Antibody Fv mutants against a Streptomyces immunity protein

The target is immunity protein 22 of a polymorphic toxin system, from an unclassified Streptomyces.

Target sequence: MGYYPSAWLAYGVQIPDTSSDQLEDALGTLDGQRGDQADHVGYLHAGRYDDEDSYLVTQATEAEIGSSVVVAPNRATAEQYADWDHNLAAAARALGMTDPIEPSWLLIAHVA

Starting Fv, with heavy (H:) and light (L:) chains each numbered sequentially: VH: QVQLQESGPGLVKPSETLSLTCTVSGFSISLNSWHWVRQAPGKGLEWLGVILAGGNTRYNTPFTSRLTISVDTSKNQFSLKLSSVTAADTAVYYCARDYLRYFDHWGQGTLVTVSS VL: EIVLTQSPDFQSVTPKEKVTITCRASQSVKHYLHWYQQKPDQSPKLLIKHVKSLASGIPSRFSGSGSGTDFTLTINSLEAEDAATYYCQQGYVLPWTFGQGTKLEIK

Computed backbone of the complex, before any changes:
């Protein structure tokens, strides 16, 4: 079997390498997240097949090699960004992060 | 808020093609992956296939020769066609949205009966 | 293909009891294990995503645990409205698969 390269476009922040168990514990304690289910925080392990990075994300789209996804110039409303930033900050605090986070749109190269 | 709704004929004759459409509202269909799942009467959930963001499709092995999933971005819809149906294809058919590899939204489901 | 096996298939329970449902995967699914609730004549509803994270609007009496191949859904102090069929699902590798389901009834 070969490698399966893809890309993720996600709104969020890269975090220190964090196990799925730690992420599951931290995110499982959250309440009061803003917005619709799709605006709530998830996590992503992506990057190199055997050495993935960790991310907290809200909106996330995976593009398979050999395809393209159209991304509109106005990706989200001011209210959506406010909800996403709030939710991401709460998730980061649940992980014990003390520094402010600066969420942004991330393009993540991935090999599965 | 995101909503999904299945539509199509509820009765299909054996050997014909089952055709369903899922209409998505409250979200642009082009930004996510979209799945079809079915449930035969009294049975569990069966994953049929997906159309990925960008348009590629993947089908469950038993269905690769009979299943086609397509998208119409101008109507914000995606569709299922299952050819050469038999009574074994009688089921409730669901469309579902994929987010971070789980289904966060489901349609209401539509029963399709395959009968002479 | 990854097979998910739930236990039990069926359970009749009294309100306020603690209920535990297990899901065992034939190989590791990492954190890509999710739980759905389905009431009669309704579509499935997301209950728990990524092992432990409650979906929006799900009461705190529901919890998830586990890792790798062995996962558990717990309902702490069952309520009458929790009578339903529960499914686990893996999203790690295609084809995605569901457990066979666990039906809970109220005595």
């Amino acid at each position: 079997m070969g490698y399966y390269p893809s890309a993720w476009l996600a709104y969020g922040v890269q975090i220190p390498d964090t196990s799925s168990d730690q992420l599951e514990d931290a995110l499982g304690t959250l309440d009061g997240q803003r917005g619709d289910q799709a605006d709530h925080v998830g996590y992503l392990h992506a990057g190199r097949y055997d050495d993935e990075d960790s991310y907290l994300v809200t909106q996330a789209t995976e593009a398979e090699i050999g395809s393209s996804v159209v991304v509109a110039p106005n990706r989200a409303t001011a209210e959506q960004y406010a909800d996403w930033d709030h939710n991401l900050a709460a998730a980061a605090r649940a992980l014990g992060m003390t520094d402010p986070i600066e969420p942004s749109w991330l393009l993540i190269a991935h090999v599965a | 808020q995101v909503q999904l709704q299945e539509s199509g004929p509820g009765l299909v004759k054996p050997s014909e093609t089952l055709s369903l459409t899922c209409t998505v509202s409250g979200f642009s269909i082009s930004l996510n992956s979209w799945h079809w799942v079915r449930q035969a009467p009294g049975k569990g959930l069966e994953w049929l296939g997906v159309i990925l963001a960008g348009g590629n499709t993947r089908y469950n092995t038993p269905f690769t020769s009979r299943l086609t999933i397509s998208v119409d971005t101008s109507k914000n819809q995606f569709s299922l066609k299952l050819s050469s149906v038999t009574a074994a294809d009688t089921a409730v058919y669901y469309c579902a949205r994929d987010y971070l590899r789980y289904f966060d939204h489901w349609g209401q489901g539509t029963l399709v009966t395959v009968s002479s | 293909e990854i097979v998910l096996t739930q236990s039990p298939d069926f359970q009749s329970v009294t309100p306020k009891e603690k209920v535990t449902i297990t899901c065992r995967a034939s190989q590791s699914v990492k954190h890509y294990l999710h739980w759905y609730q389905q009431k009669p004549d309704q579509s499935p509803k997301l209950l728990i995503k990524h092992v432990k994270s409650l979906a929006s609007g799900i009461p705190s009496r529901f919890s998830g645990s586990g890792s790798g191949t062995d996962f558990t859904l717990t309902i702490n102090s069952l309520e009458a409205e929790d009578a339903a069929t529960y499914y686990c699902q893996q999203g790690y590798v295609l084809p995605w698969t569901f457990g066979q389901g666990t039906k809970l009834e109220i005595k």

All structures and effects described here are computed predictions, plausible but untested by experiment.

The mutant H:N32Y + H:L52R + H:D104I gives a large predicted loss against the starting design, which remains the current lead. Originally, H:L52 rests against target E64 (target residues carry no prefix), H:N32 grazes Q59, and H:D104 grazes Q37 and A38. The mutant cannot be placed reliably on the target, so its contacts offer no explanation.

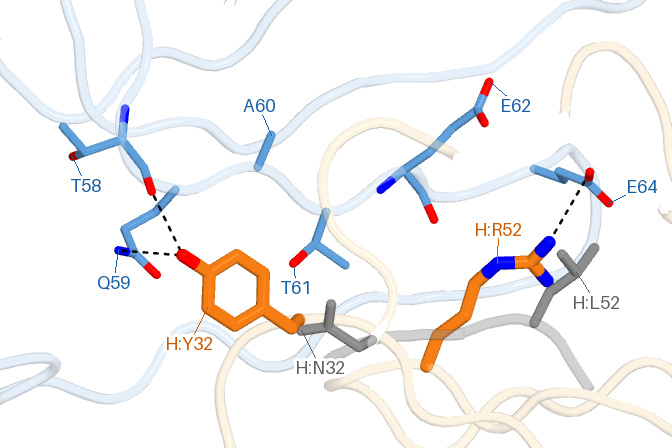
H:N32Y and H:L52R near target Q59, E62 and E64, with old side chains in gray, new ones in orange and target residues in blue. Dashes in these pictures mark polar contacts in a single prediction; the discussion ignores those that don't recur across predictions.

H:N56R + H:L100F + L:H50Q also produces a large predicted loss. In the current lead, H:N56 hydrogen-bonds to E64, H:L100 fits against W8, G42 and V57, and L:H50 leans on Y43. Phenylalanine might crowd the leucine site, but the modelled complex is too uncertain to assign a cause.

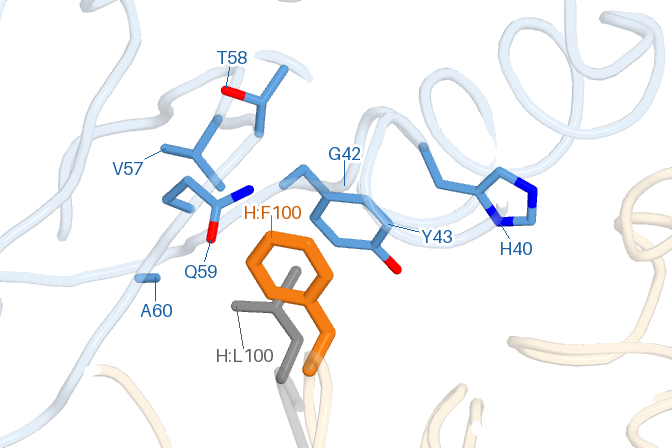
H:L100F beside target H40, G42, Y43 and V57.

H:L52F yields a predicted gain and becomes the current lead. This CDR-H2 residue keeps its contact with E64 and now reaches Y4, suggesting that a broad aromatic ring covers the surface better than leucine. Nearby, H:R58 settles against E64 and H:N56 hydrogen-bonds to the I65 backbone. Q59 gains a backbone hydrogen bond with H:L31 but loses its packing with H:Y99.

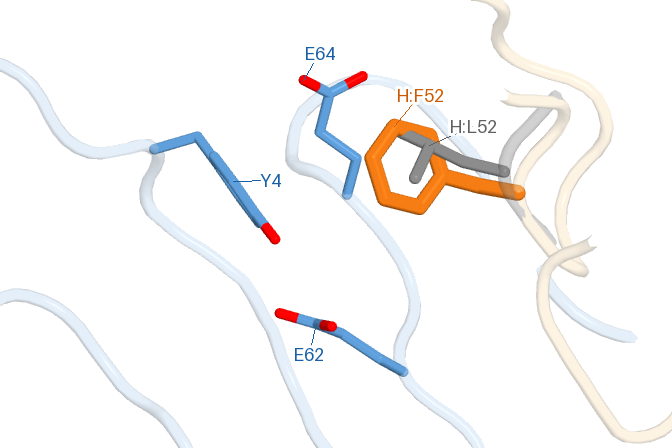
H:L52F with target Y4, E62 and E64.

With H:D104M, the prediction is essentially unchanged, and the mutation is set aside. Aspartate at this CDR-H3 position only brushes Q37, whereas methionine lies against A38. H:Y99 moves its hydrogen bond from the T58 backbone to that of Q59, H:A53 meets V69, and H:L100 leaves V57. These and other small exchanges may cancel.

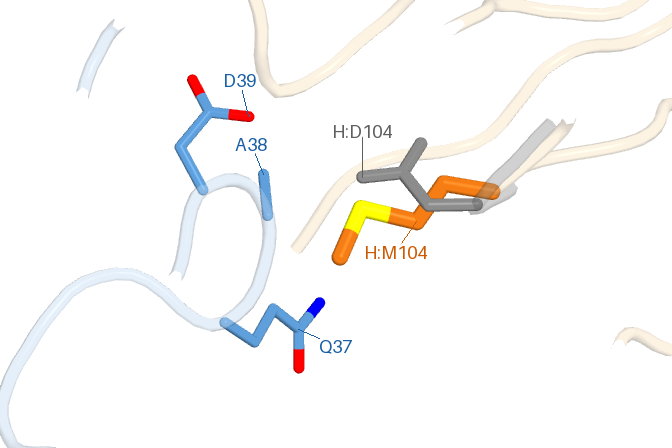
H:D104M beside target Q37, A38 and D39.

H:F27Y + L:L94G brings a predicted gain, and both mutations are carried forward. In CDR-H1, tyrosine sits against A38 as phenylalanine does. In CDR-L3, glycine gives up most of leucine's contact with Y4. No new contact explains the improvement. The added hydroxyl or glycine's backbone freedom could help, but neither mutation is tested alone.

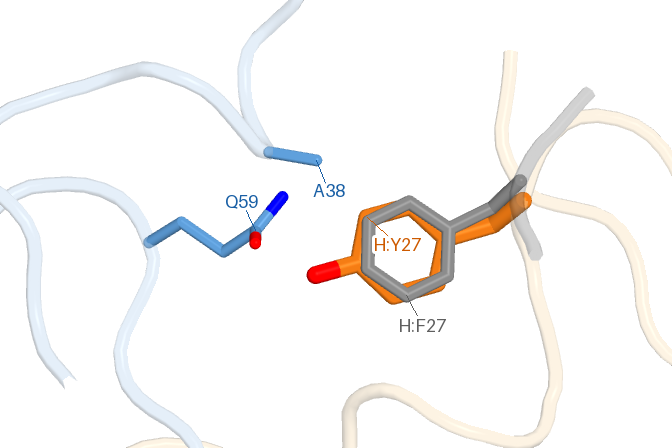
H:F27Y near target A38 and Q59.

H:R101H makes no appreciable predicted difference and is not retained. The CDR-H3 arginine forms a salt bridge with E62, while histidine hydrogen-bonds to the same carboxylate and contacts W8. The ring contact may compensate for the lost charge pair.

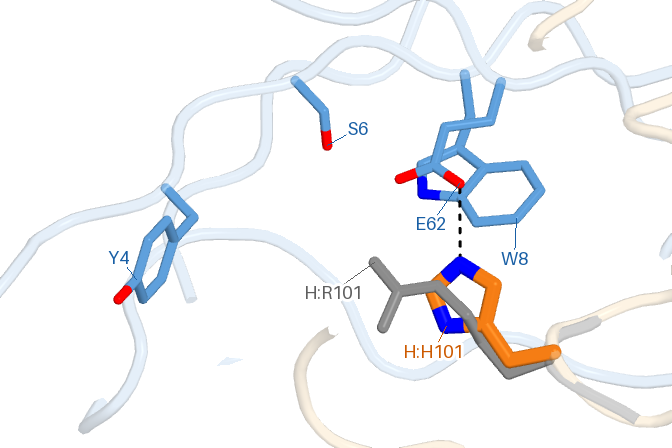
H:R101H among target Y4, S6, W8 and E62.

L:V93I is likewise predicted to be neutral, leaving the current lead in place. Valine in CDR-L3 only skims Y4, and isoleucine makes no persistent contact, so the extra carbon apparently has little to act on.

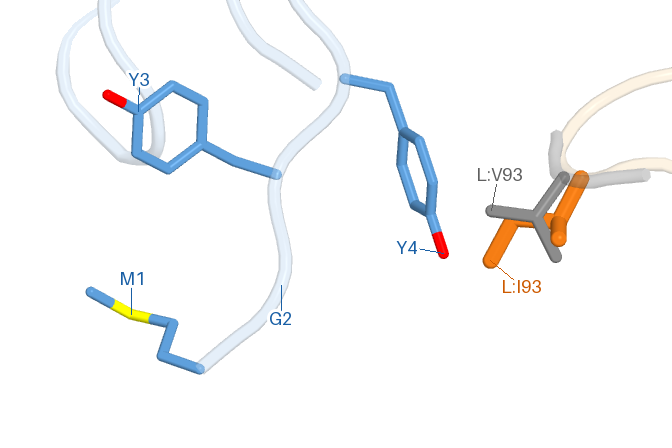
L:V93I near target M1, G2, Y3 and Y4.

For L:S53R, the predicted result is about level with the current lead, which keeps its serine. That CDR-L2 residue scarcely reaches E24. Arginine extends along E24, L27 and D31, forming a salt bridge with D31 and a hydrogen bond to the V41 backbone. Meanwhile, H:Y27 loses A38 and L:S56 loses Q37. These losses, or the cost of ordering a long side chain, may offset the new interactions.

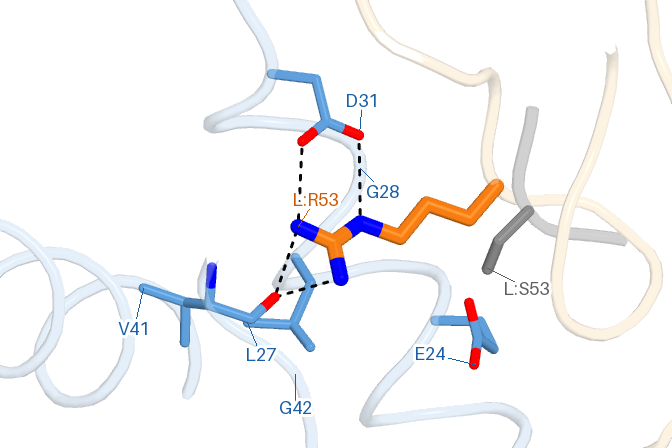
L:S53R with target E24, L27, D31 and V41.

L:G94H leads to a predicted loss and is dropped. A marginal contact with Y4 becomes an equally marginal one with E64, while H:L31 parts from Q59 and L:S56 from Q37. Histidine seems to add bulk without a useful partner, consistent with this loop preferring a small, flexible residue.

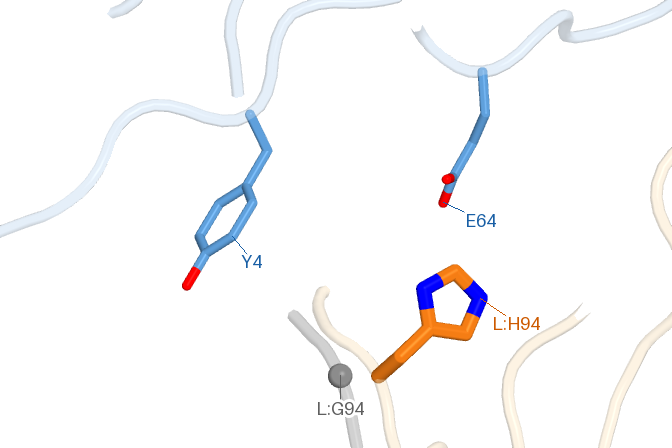
L:G94H near target Y4 and E64.

Combining H:A53D + L:H31K + L:G94R causes a large predicted loss. H:D53 forms a salt bridge with R75, and L:R94 with E64, both from previously peripheral positions. However, L:K31 abandons histidine's contacts with S20 and Y43 and merely grazes H45. The Fv shifts on the target, and L:H50 separates from E24 and Y43. The new charge pairs apparently cannot make up for this disruption, although no single mutation can be blamed.

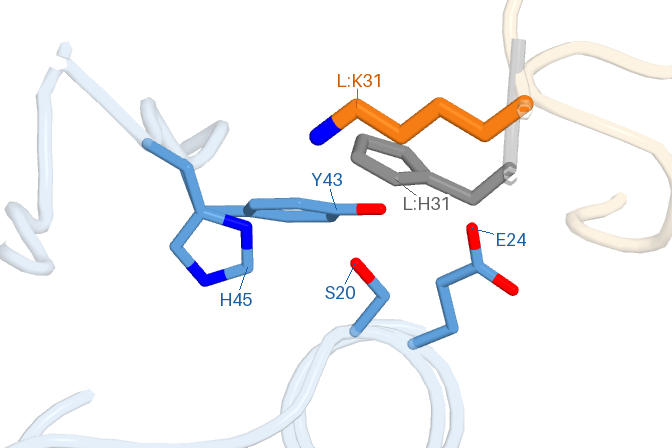
L:H31K with target S20, E24, Y43 and H45.

H:F52L + L:K30R incurs a large predicted loss as well. In CDR-L1, arginine replaces lysine's faint contact at Y49 with a salt bridge to E52. H:L52 still touches E64, but H:N56 loses its hydrogen bond to the I65 backbone and H:L100 loses W8. Since H:L52F alone is favorable, its reversal is the likelier cause.

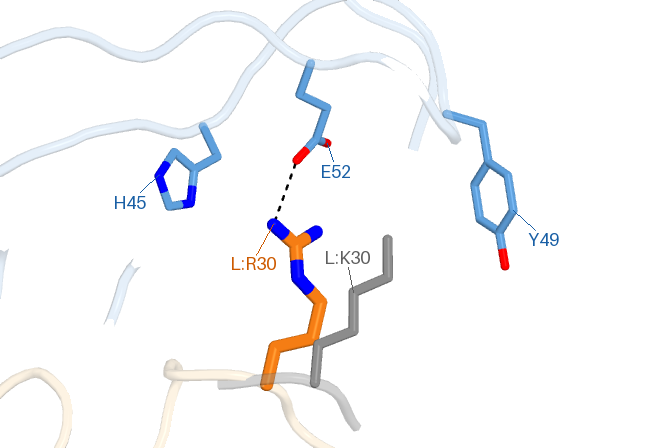
L:K30R near target H45, Y49 and E52.

L:W96I results in a predicted loss, so the tryptophan stays. Neither side chain holds a steady target contact in this comparison, and the interface does not explain the outcome. This CDR-L3 position commonly lies between the heavy and light domains, where a large ring may support the binding loops.

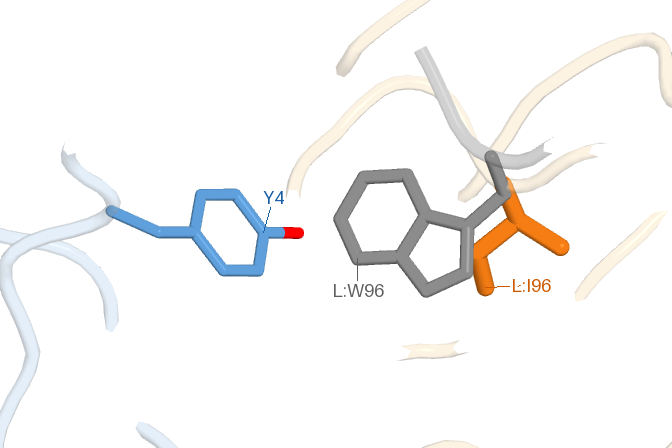
L:W96I with target Y4.

H:D104M + L:K52R + L:A55E delivers a predicted gain and becomes the current lead. H:M104 lies against Q37 and H40, where aspartate has no lasting contact. In CDR-L2, L:R52 preserves lysine's salt bridges with D21 and D25 and adds a hydrogen bond to the D21 backbone, as its multiple donor groups allow. Neither L:A55 nor L:E55 engages the target steadily. CDR-H2 also gains packing against E62, E64 and S67. H:D104M alone is neutral in an earlier background, so the benefit may come from the light-chain mutations or from the combination.

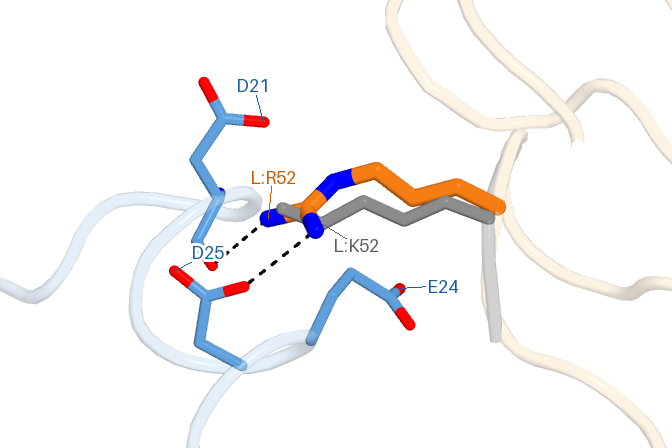
L:K52R beside target D21, E24 and D25.

Introducing H:F52L + L:G94L gives a large predicted loss. H:L52 keeps E64 but lacks phenylalanine's contact with E62, and L:L94 finds no stable partner. H:N56 also loses its packing against E64 and S67, and H:R58 against E64. The pattern again suggests that phenylalanine helps seat CDR-H2, though removing the glycine may contribute.

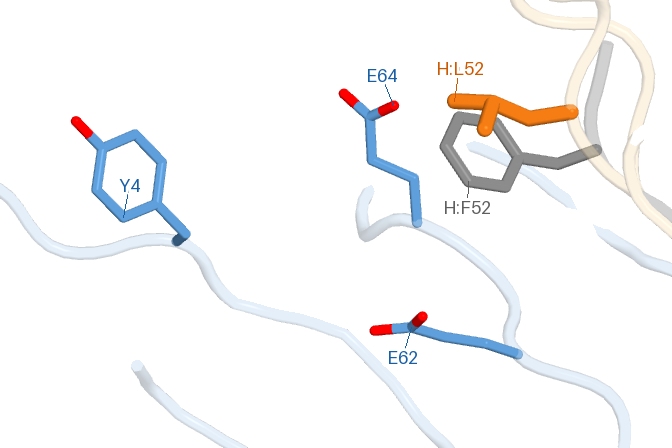
H:F52L with target Y4, E62 and E64.

For H:G26L + H:R58S + H:Y99L, the predicted loss is large. H:G26 only brushes D36, but the other original residues are closely engaged. H:R58 hydrogen-bonds to Y4 and pairs with E64, while H:Y99 lies across D39, H40 and A60 and hydrogen-bonds to the H40 and Q59 backbones. Serine lacks the charge and reach, and leucine the ring and hydroxyl. Those deficits probably matter, but the mutant has no dependable modelled placement to confirm this.

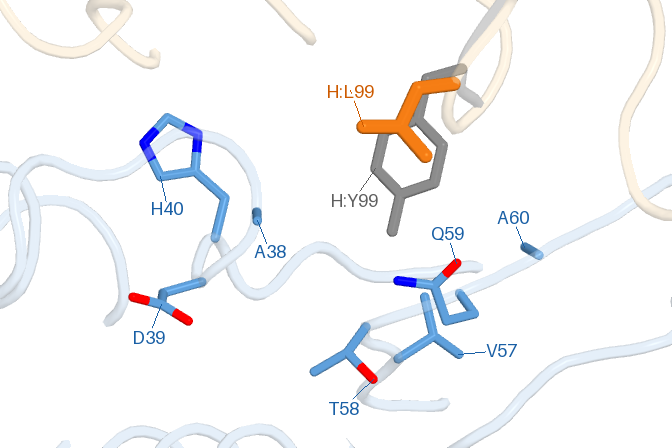
H:Y99L among target D39, H40, Q59 and A60.

H:Y27H + H:Y99N + H:M104L shows a large predicted loss, and the current lead stands. H:Y27 contacts A38 and hydrogen-bonds to D39, whereas histidine only skims A38 and Q59. H:N99 retains none of tyrosine's steady contacts, and H:L104 keeps Q37 but loses H40. The shorter side chains all withdraw from the same target loop, which plausibly explains their joint effect.

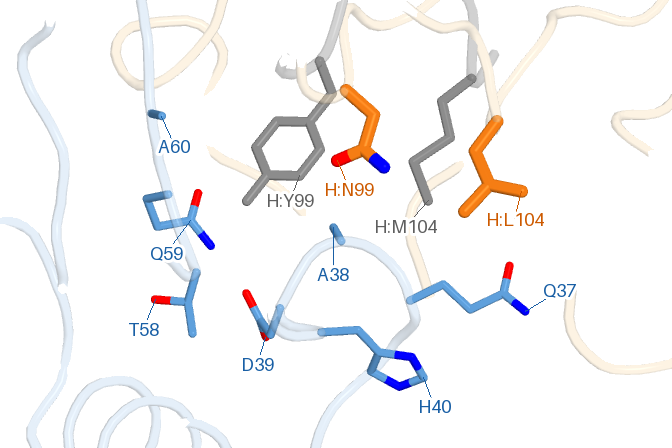
H:Y99N and H:M104L near target Q37, D39, H40 and Q59.

The best design overall carries H:F27Y + H:L52F + H:D104M + L:K52R + L:A55E + L:L94G. It shows a large predicted gain over the start, and its interface is modelled with confidence.

Final sequence: VH: QVQLQESGPGLVKPSETLSLTCTVSGYSISLNSWHWVRQAPGKGLEWLGVIFAGGNTRYNTPFTSRLTISVDTSKNQFSLKLSSVTAADTAVYYCARDYLRYFMHWGQGTLVTVSS VL: EIVLTQSPDFQSVTPKEKVTITCRASQSVKHYLHWYQQKPDQSPKLLIKHVRSLESGIPSRFSGSGSGTDFTLTINSLEAEDAATYYCQQGYVGPWTFGQGTKLEIK

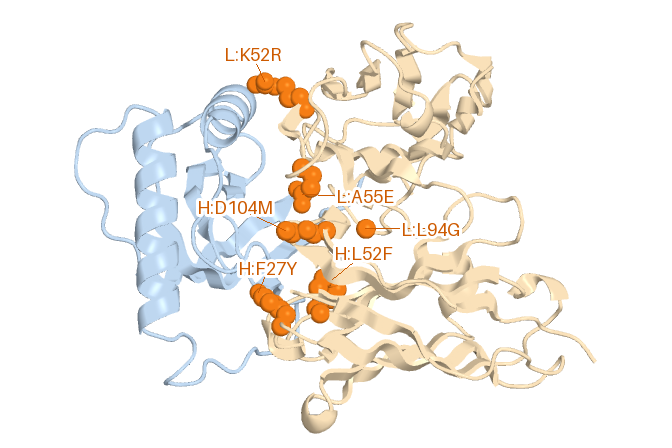
The whole final complex, with the target in pale blue, the binder in pale orange and side chains that differ from the start as orange spheres.

Taken together, the predictions favor aromatic and basic side chains spread over this largely acidic surface. Around Y4, E62 and E64, the clearest preference is for phenylalanine over leucine at H:52. It is accompanied by a hydrogen-bonding H:N56, the H:R58 salt bridge to E64, and a donor for E62 at H:101, where arginine and histidine serve about equally.

Along the Q37 to H40 loop, the favored design uses tyrosines at H:27 and H:99 for both packing and hydrogen bonds, H:R97 to pair with D39, and a flexible methionine at H:104. H:L100 covers the neighboring nonpolar patch of G42, L44 and V57. The helix bearing D21 and D25 is met by a long cationic residue at L:52, while histidines at L:31 and L:50 rest against Y43. Support for these positions comes mainly from modelled contacts and combined mutations, so their individual importance is less certain.

The predictions also favor glycine at L:94 and tryptophan at L:96, despite their limited target contact. They argue against adding bulk at L:94, shortening the interface aromatics, or trading established packing for peripheral salt bridges, which appear in several mutants without any predicted gain.